# Fitting a nanobody to a putative Se/S carrier domain

The surface this nanobody covers combines a proline-containing stretch near the N-terminus, a loop bearing aspartate and threonines, and a helix where hydrophobic and acidic side chains sit together. It belongs to a putative Se/S carrier protein-like domain-containing protein from Actinomycetota.

Target sequence: MREPTVPYVVYGFGSTHDALVGERTLLEADVTTVTIPTPKGIGGLCGISLRVPWLEGADADVALLRAGCRWTARIEMLDF

Starting nanobody: EVQLVESGGGLVQAGGSLRLSCVASGIISIRATLAWYRQPPGNERDWVATIFRGSTKYADSVKGRFTVSRDNAKNTLYLQMNSLEPEDTATYYCWDERQRIWGQGTLVTVSS

Predicted structure:
Amino acid sequence: MREPTVPYVVYGFGSTHDALVGERTLLEADVTTVTIPTPKGIGGLCGISLRVPWLEGADADVALLRAGCRWTARIEMLDF
Amino acid sequence: EVQLVESGGGLVQAGGSLRLSCVASGIISIRATLAWYRQPPGNERDWVATIFRGSTKYADSVKGRFTVSRDNAKNTLYLQMNSLEPEDTATYYCWDERQRIWGQGTLVTVSS
Repeated sequence: MREPTVPYVVYGFGSTHDALVGERTLLEADVTTVTIPTPKGIGGLCGISLRVPWLEGADADVALLRAGCRWTARIEMLDF
Repeated sequence: EVQLVESGGGLVQAGGSLRLSCVASGIISIRATLAWYRQPPGNERDWVATIFRGSTKYADSVKGRFTVSRDNAKNTLYLQMNSLEPEDTATYYCWDERQRIWGQGTLVTVSS
């Protein structure tokens, strides 16, 4: 059984501070980043999340890890 | 500033092929993620394919039949569609993830 392939990765954070640091980190790394309301069903505490095109996800992962910016959730989703 | 214009749509018989083009009126970042979406009549817009630099990703429904590519020198995104099925009938749109802009769309009709 195959599920639809999703074109985005969403990073959720435990605090607004971490989300804002994450946003700055990704923008400075030239990763396409959109700040969105946290999708339902994510266990994160913060109301904002960062959406990145799926194909840029590896670049985003590297940038966030190098900056010590830990996400609480990382999910793949389709979004318009 | 930047506008995206799709072309290459038309009427084709099942099993046929078409190549769609999406030309940008301005400079698209080499680091832009570009995508094709389609909207079947009476339905919502569905993701089809994405390209970022040399990497591609496809929806399961088109994998193996459609190929996305880009020519950075021409500011053009392509979608090669082979083995077309009536279910591929839709208006096809290109999308720039960085600029968050849509093209106007090009209609593809696949007849049996």

Every structure and binding change here comes from computer prediction rather than lab measurement. Each variant is built on the working design, the best so far, and compared with it. Numbering is sequential along each chain, and residues belong to the nanobody unless marked as the target's.

## CDR2 and the end of CDR3

T56 grazes target L55, while R100 rests on target V34, near the similarly charged target R51. Is T56E with R100S an upgrade or a downgrade? A predicted downgrade. The variant has no reliable pose, so contacts cannot explain the loss.

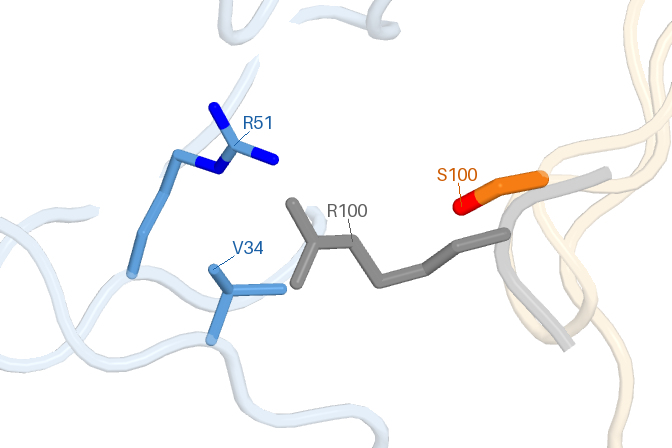
R100S near target V34 and R51, with the old side chain gray, the new one orange and target residues blue. Only one of the repeated predictions is pictured each time, with dashes for its possible hydrogen bonds; the text follows the consensus of the predictions, so the two can differ.

T50 lies against target L55, and F52 against target L55 and E56. Does a variant with T50M and F52Y bind more tightly? Yes, the prediction says, and it becomes the working design. M50 additionally reaches target P7, while Y52 keeps the ring's contacts and hydrogen-bonds to target D59. The longer hydrophobic side chain, the new hydroxyl or both could be responsible.

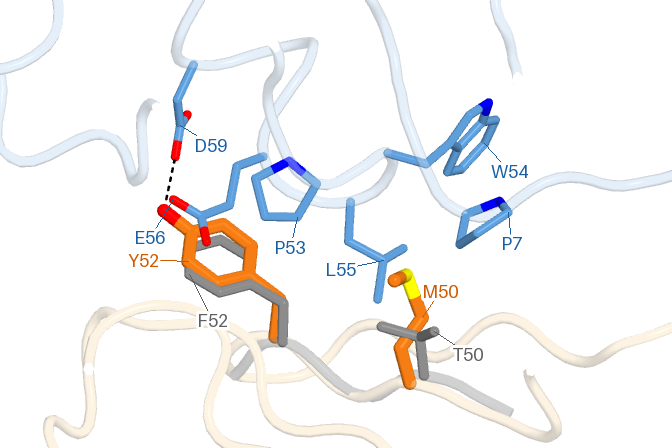
F52Y and T50M among target P7, L55, E56 and D59.

S55 brushes target L55, and R100 still sits on target V34. Does S55R with R100Y improve binding, or is it a liability? It is a predicted liability. R55 forms a salt bridge with target D59 and a hydrogen bond to the target L55 backbone, while Y100 hydrogen-bonds to target R51. Losing the target V34 contact may outweigh these gains.

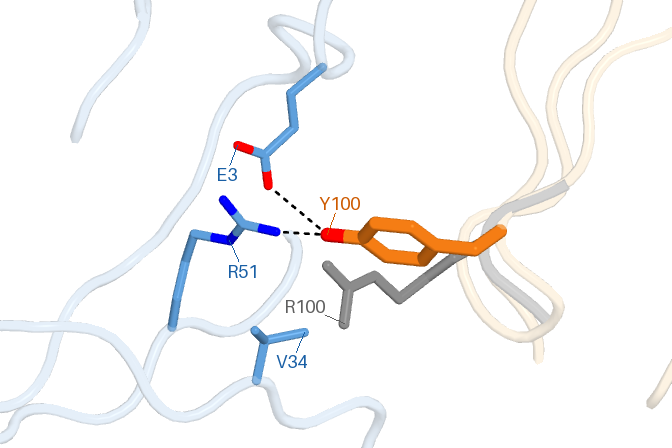
R100Y near target V34 and R51.

## Positions 97, 98 and 33

R98 makes a salt bridge with target D30 and hydrogen-bonds to its backbone and to target T32. Which binds more tightly, R98Y or the working design? The working design, as modelled. Tyrosine only skims target T32, and binder T33 loses its backbone hydrogen bond to target E56. The likely cost is that nothing replaces arginine's polar contacts.

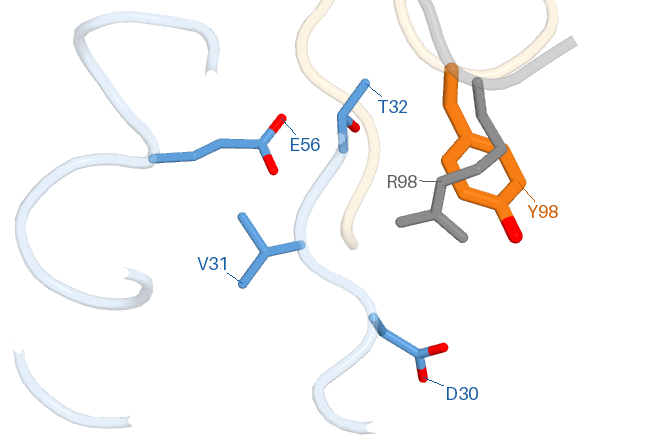
R98Y beside target D30, V31 and T32.

A59 has no steady contact, whereas E97 leans on target P53. Would A59T with E97K bind more tightly or more loosely? Far more loosely, by prediction, with no dependable pose. Reversing an interface charge is a plausible cause, but the substitutions are not tested separately.

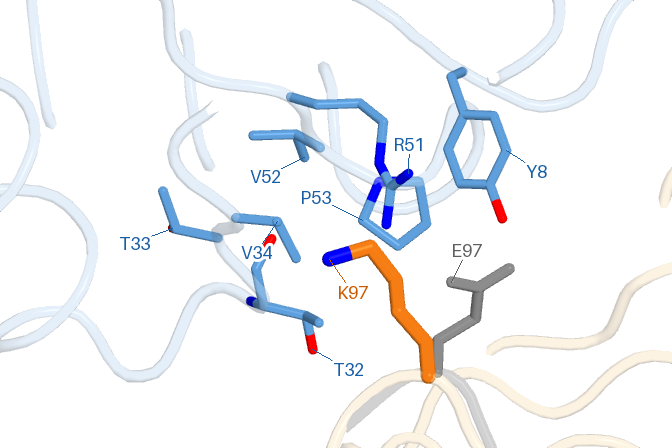
E97K, laid onto the earlier design's pose, near target Y8, R51 and P53.

How would binding shift if that same glutamate beside target P53 became hydrophobic, through E97I? It is expected to weaken. Isoleucine keeps target P53 and adds target V6, so the contacts alone do not explain the decline.

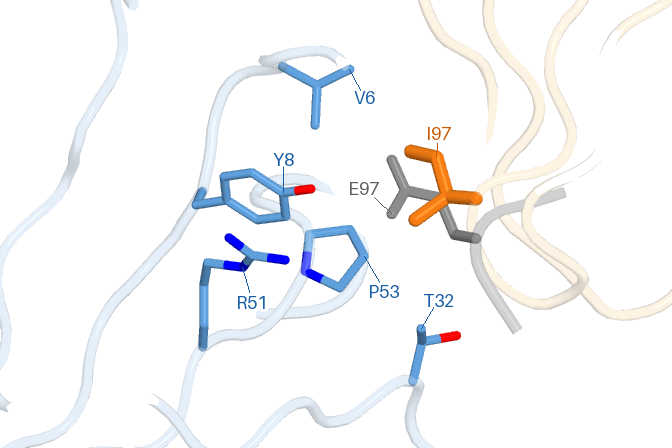
E97I near target V6 and P53.

Binder T33 nestles against target P53 and hydrogen-bonds to target E56 through side chain and backbone. Is T33M an upgrade or a downgrade? A large predicted downgrade, without a trustworthy pose. Methionine lacks threonine's hydroxyl, which probably helps anchor CDR1.

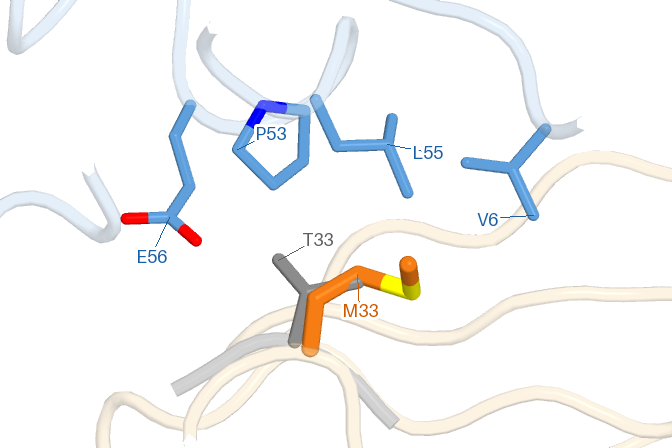
T33M beside target P53 and E56.

## Position 52 and the target helix

R31 forms a salt bridge with target D30, and Y52 hydrogen-bonds to target D59. Does R31Y with Y52M bind more tightly? No, less tightly in the prediction. Y31 merely brushes target E56, while M52 keeps target L55 and E56 but loses target D59. Either lost link to an aspartate could matter, despite a new salt bridge between R98 and target E56.

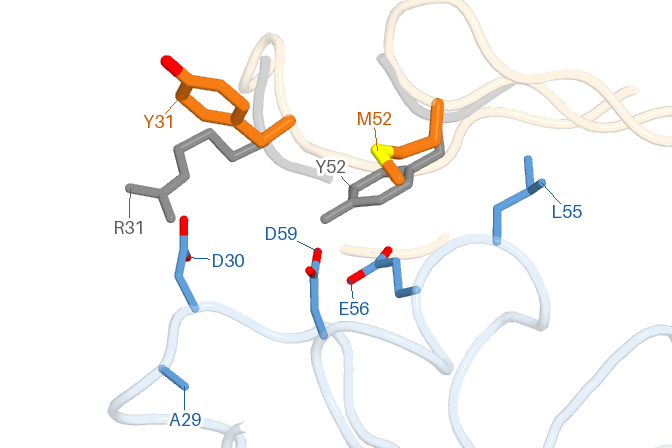
Y52M and R31Y with target D30, L55, E56 and D59.

Y52 covers target L55, E56 and D59, and R100 touches target V34. Does Y52E with R100W help binding or hurt it? It is predicted to hurt badly, and no clear pose emerges. Glutamate may be repelled by the acidic helix, though the bulky tryptophan could also contribute.

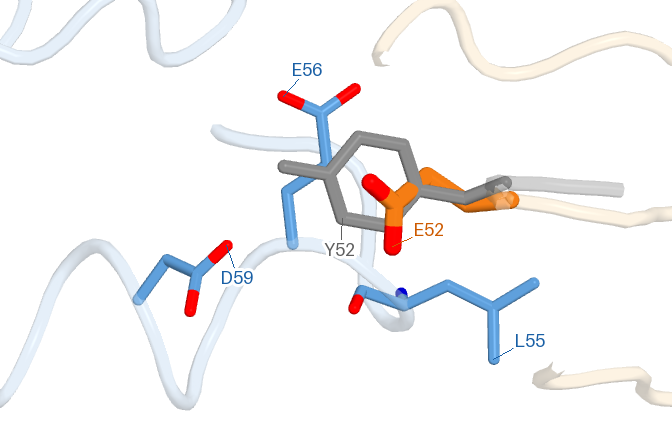
Y52E facing target L55, E56 and D59.

Y52 sits on the target helix, where T56 only grazes target L55. Which binds more tightly, Y52M with T56N or the working design? The working design, by a wide computed margin. The variant's pose is uncertain. Every replacement of Y52 so far accompanies a loss, which suggests that tyrosine matters, though none is tested alone.

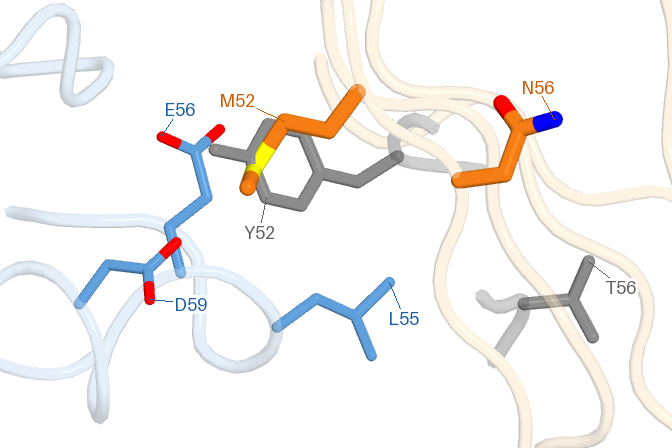
Y52M and T56N near target L55, E56 and D59.

## Around the target's D30 loop

A32 lightly touches target T32 and E56, while R98 bonds to target D30 and T32. Would A32H with R98Y bind more tightly or more loosely? More tightly, as predicted, and both substitutions enter the working design. H32 hydrogen-bonds to the side chain and backbone of target D30, and Y98 lies against target T32. Because R98Y alone loses on the same background, histidine makes the difference, probably by taking over arginine's hold on target D30.

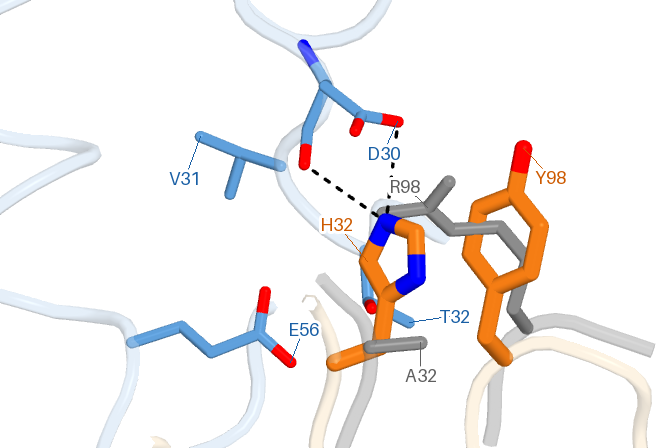
R98Y and A32H beside target D30, V31 and T32.

H32 now holds target D30, and K57 stretches across target P7, W54 and L78. How would binding shift with H32A and K57F? It is expected to weaken sharply, with no settled pose. The variant restores the unfavorable pairing of A32 with Y98, so phenylalanine cannot be assigned the blame.

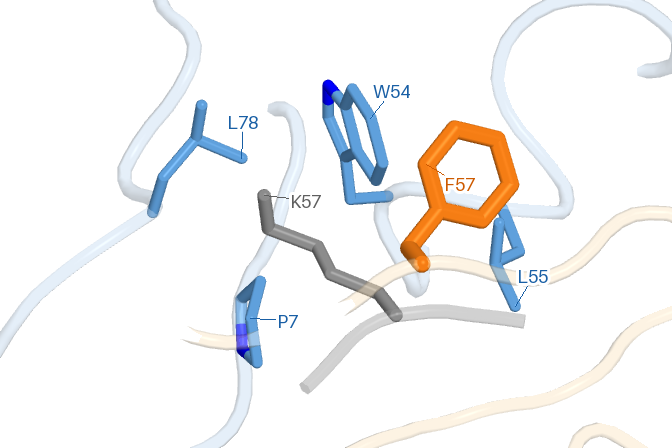
K57F among target P7, W54, L55 and L78.

Y98 rests on target T32. Is Y98D an upgrade or a downgrade? A steep downgrade in predicted binding. Aspartate hydrogen-bonds to target T32 but sits close to the negative target E56, and H32 loses its hydrogen bonds to target D30. Charge repulsion is a likely cause.

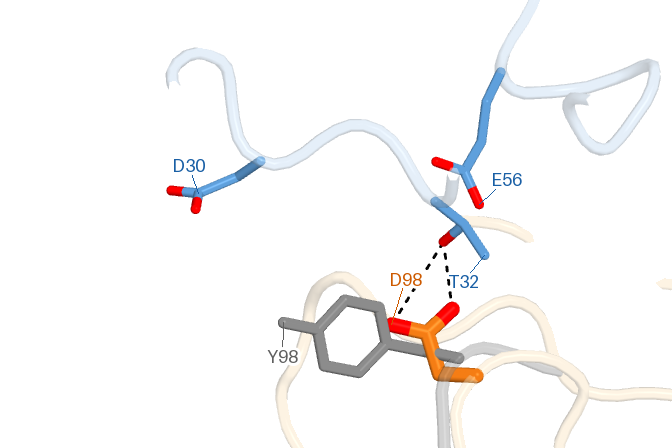
Y98D near target D30, T32 and E56.

## CDR1, CDR3 and the target's N-terminal stretch

Binder T33 still touches target P53 and hydrogen-bonds to target E56. Does T33V bind more tightly? No, the modelled binding is far weaker. Valine contacts target V6, P53 and E56 without hydrogen bonding, and H32 loses its bond to the target D30 backbone. Since valine is nearly threonine's shape, this points to the hydroxyl rather than size.

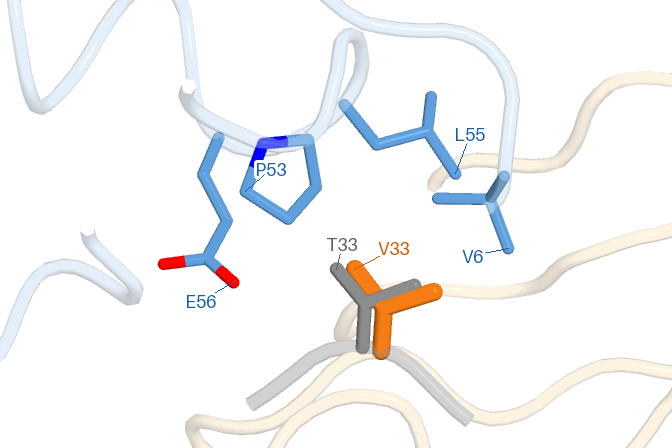
T33V with target V6, P53 and E56.

W95 presses against target P4. Does W95R improve binding, or is it a liability? It improves predicted binding and joins the working design. Arginine hardly reaches target P4, but framework Y37 now meets target P4 and T5 and hydrogen-bonds to the target V6 backbone. Removing the bulky ring may let this stretch settle against the framework. The gain comes even though H32 loses its hydrogen bonds to target D30, and binder T33 its backbone bond to target E56.

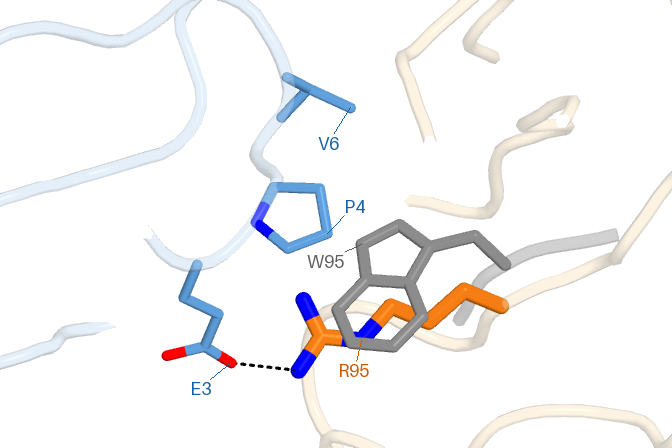
W95R near target E3, P4 and V6.

R31 pairs with the oppositely charged target D30. Which binds more tightly, R31Q or the working design? The prediction strongly favors the working design. Glutamine makes only glancing contact with target D30, and Y98 loses target V31. This lone substitution suggests that the salt bridge is important.

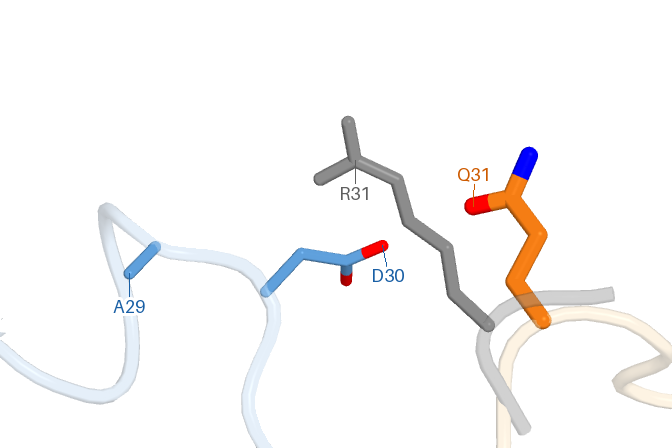
R31Q beside target A29 and D30.

R53 forms a salt bridge with target D59, and E97 now touches target V6. Would R53Q with E97M bind more tightly or more loosely? Much more loosely, as computed. Q53 only grazes target D59, M97 skims target Y8 and T32, and Y37 loses its bond to the target V6 backbone. Either the missing salt bridge or the disturbed N-terminal contacts could explain this.

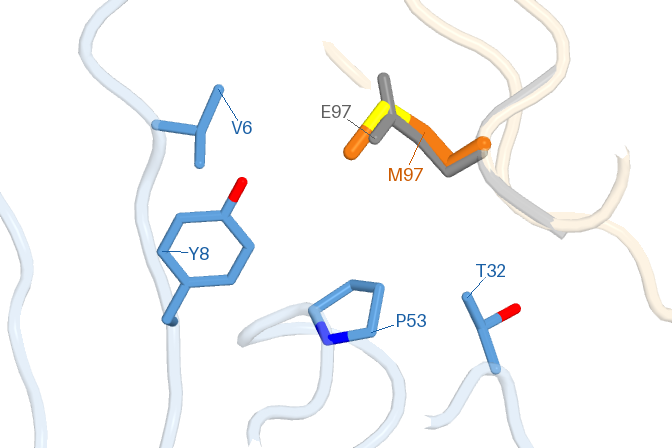
E97M near target V6, Y8 and T32.

Binder T33 retains target P53 and its hydrogen bond to target E56, while E97 lies against target V6. How would binding shift with T33H and E97Y? It is predicted to weaken greatly, leaving no reliable pose. The larger rings may crowd the interface, and threonine's hydroxyl is again missing.

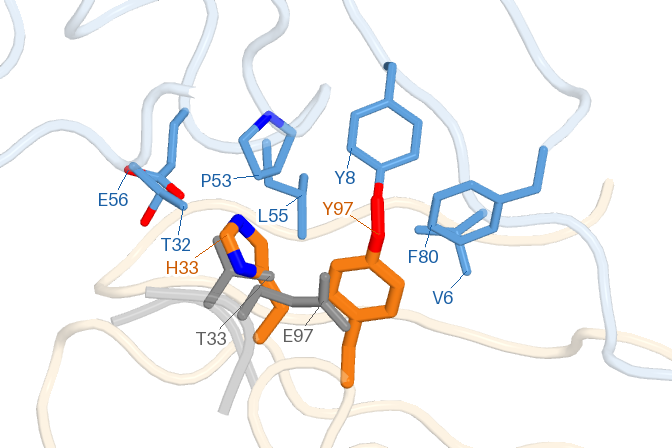
T33H and E97Y among target V6, Y8, P53 and E56.

## The whole interface

The best design carries A32H, T50M, F52Y, W95R and R98Y. Its predicted binding is far better than the starting nanobody's, and its interface is modelled with confidence.

Final nanobody: EVQLVESGGGLVQAGGSLRLSCVASGIISIRHTLAWYRQPPGNERDWVAMIYRGSTKYADSVKGRFTVSRDNAKNTLYLQMNSLEPEDTATYYCRDEYQRIWGQGTLVTVSS

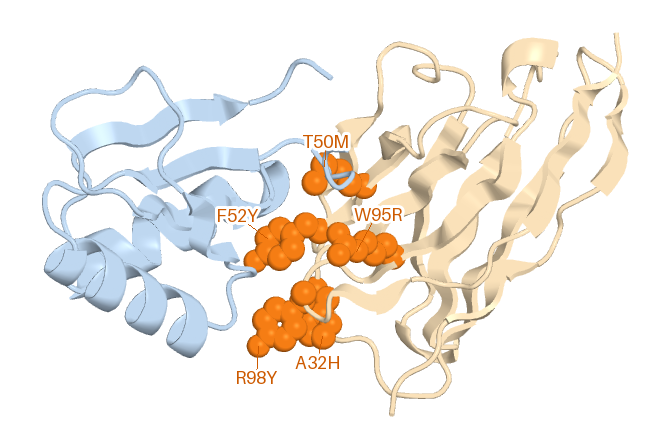
The final complex, with the target pale blue, the binder pale orange and side chains changed from the start as orange spheres.

The predictions favor polar partners for the target's acidic residues: R31 for target D30, the small hydroxyl-bearing T33 for target E56, and Y52 and R53 for target D59. Single substitutions make the case clearest at positions 31 and 33. Tyrosine at 98 covers the target's D30 loop, but is favored only alongside H32 in these variants.

They also favor close packing around the target's N-terminal stretch and helix. M50 spans target V6, P7 and L55, and K57 lays its long side chain over target P7, W54 and L55. Framework Y37, R45, W47 and W102 line the N-terminal stretch, with arginine preferred to tryptophan at 95. E97 and R100 are worth keeping, since every variant replacing either fares worse.

On this evidence, avoid removing the hydroxyl at 33, neutralizing R31, or placing acidic side chains near target E56 and D59. Extra hydrophobic contact alone is no guarantee either: E97I and T33V both add some, and both weaken predicted binding.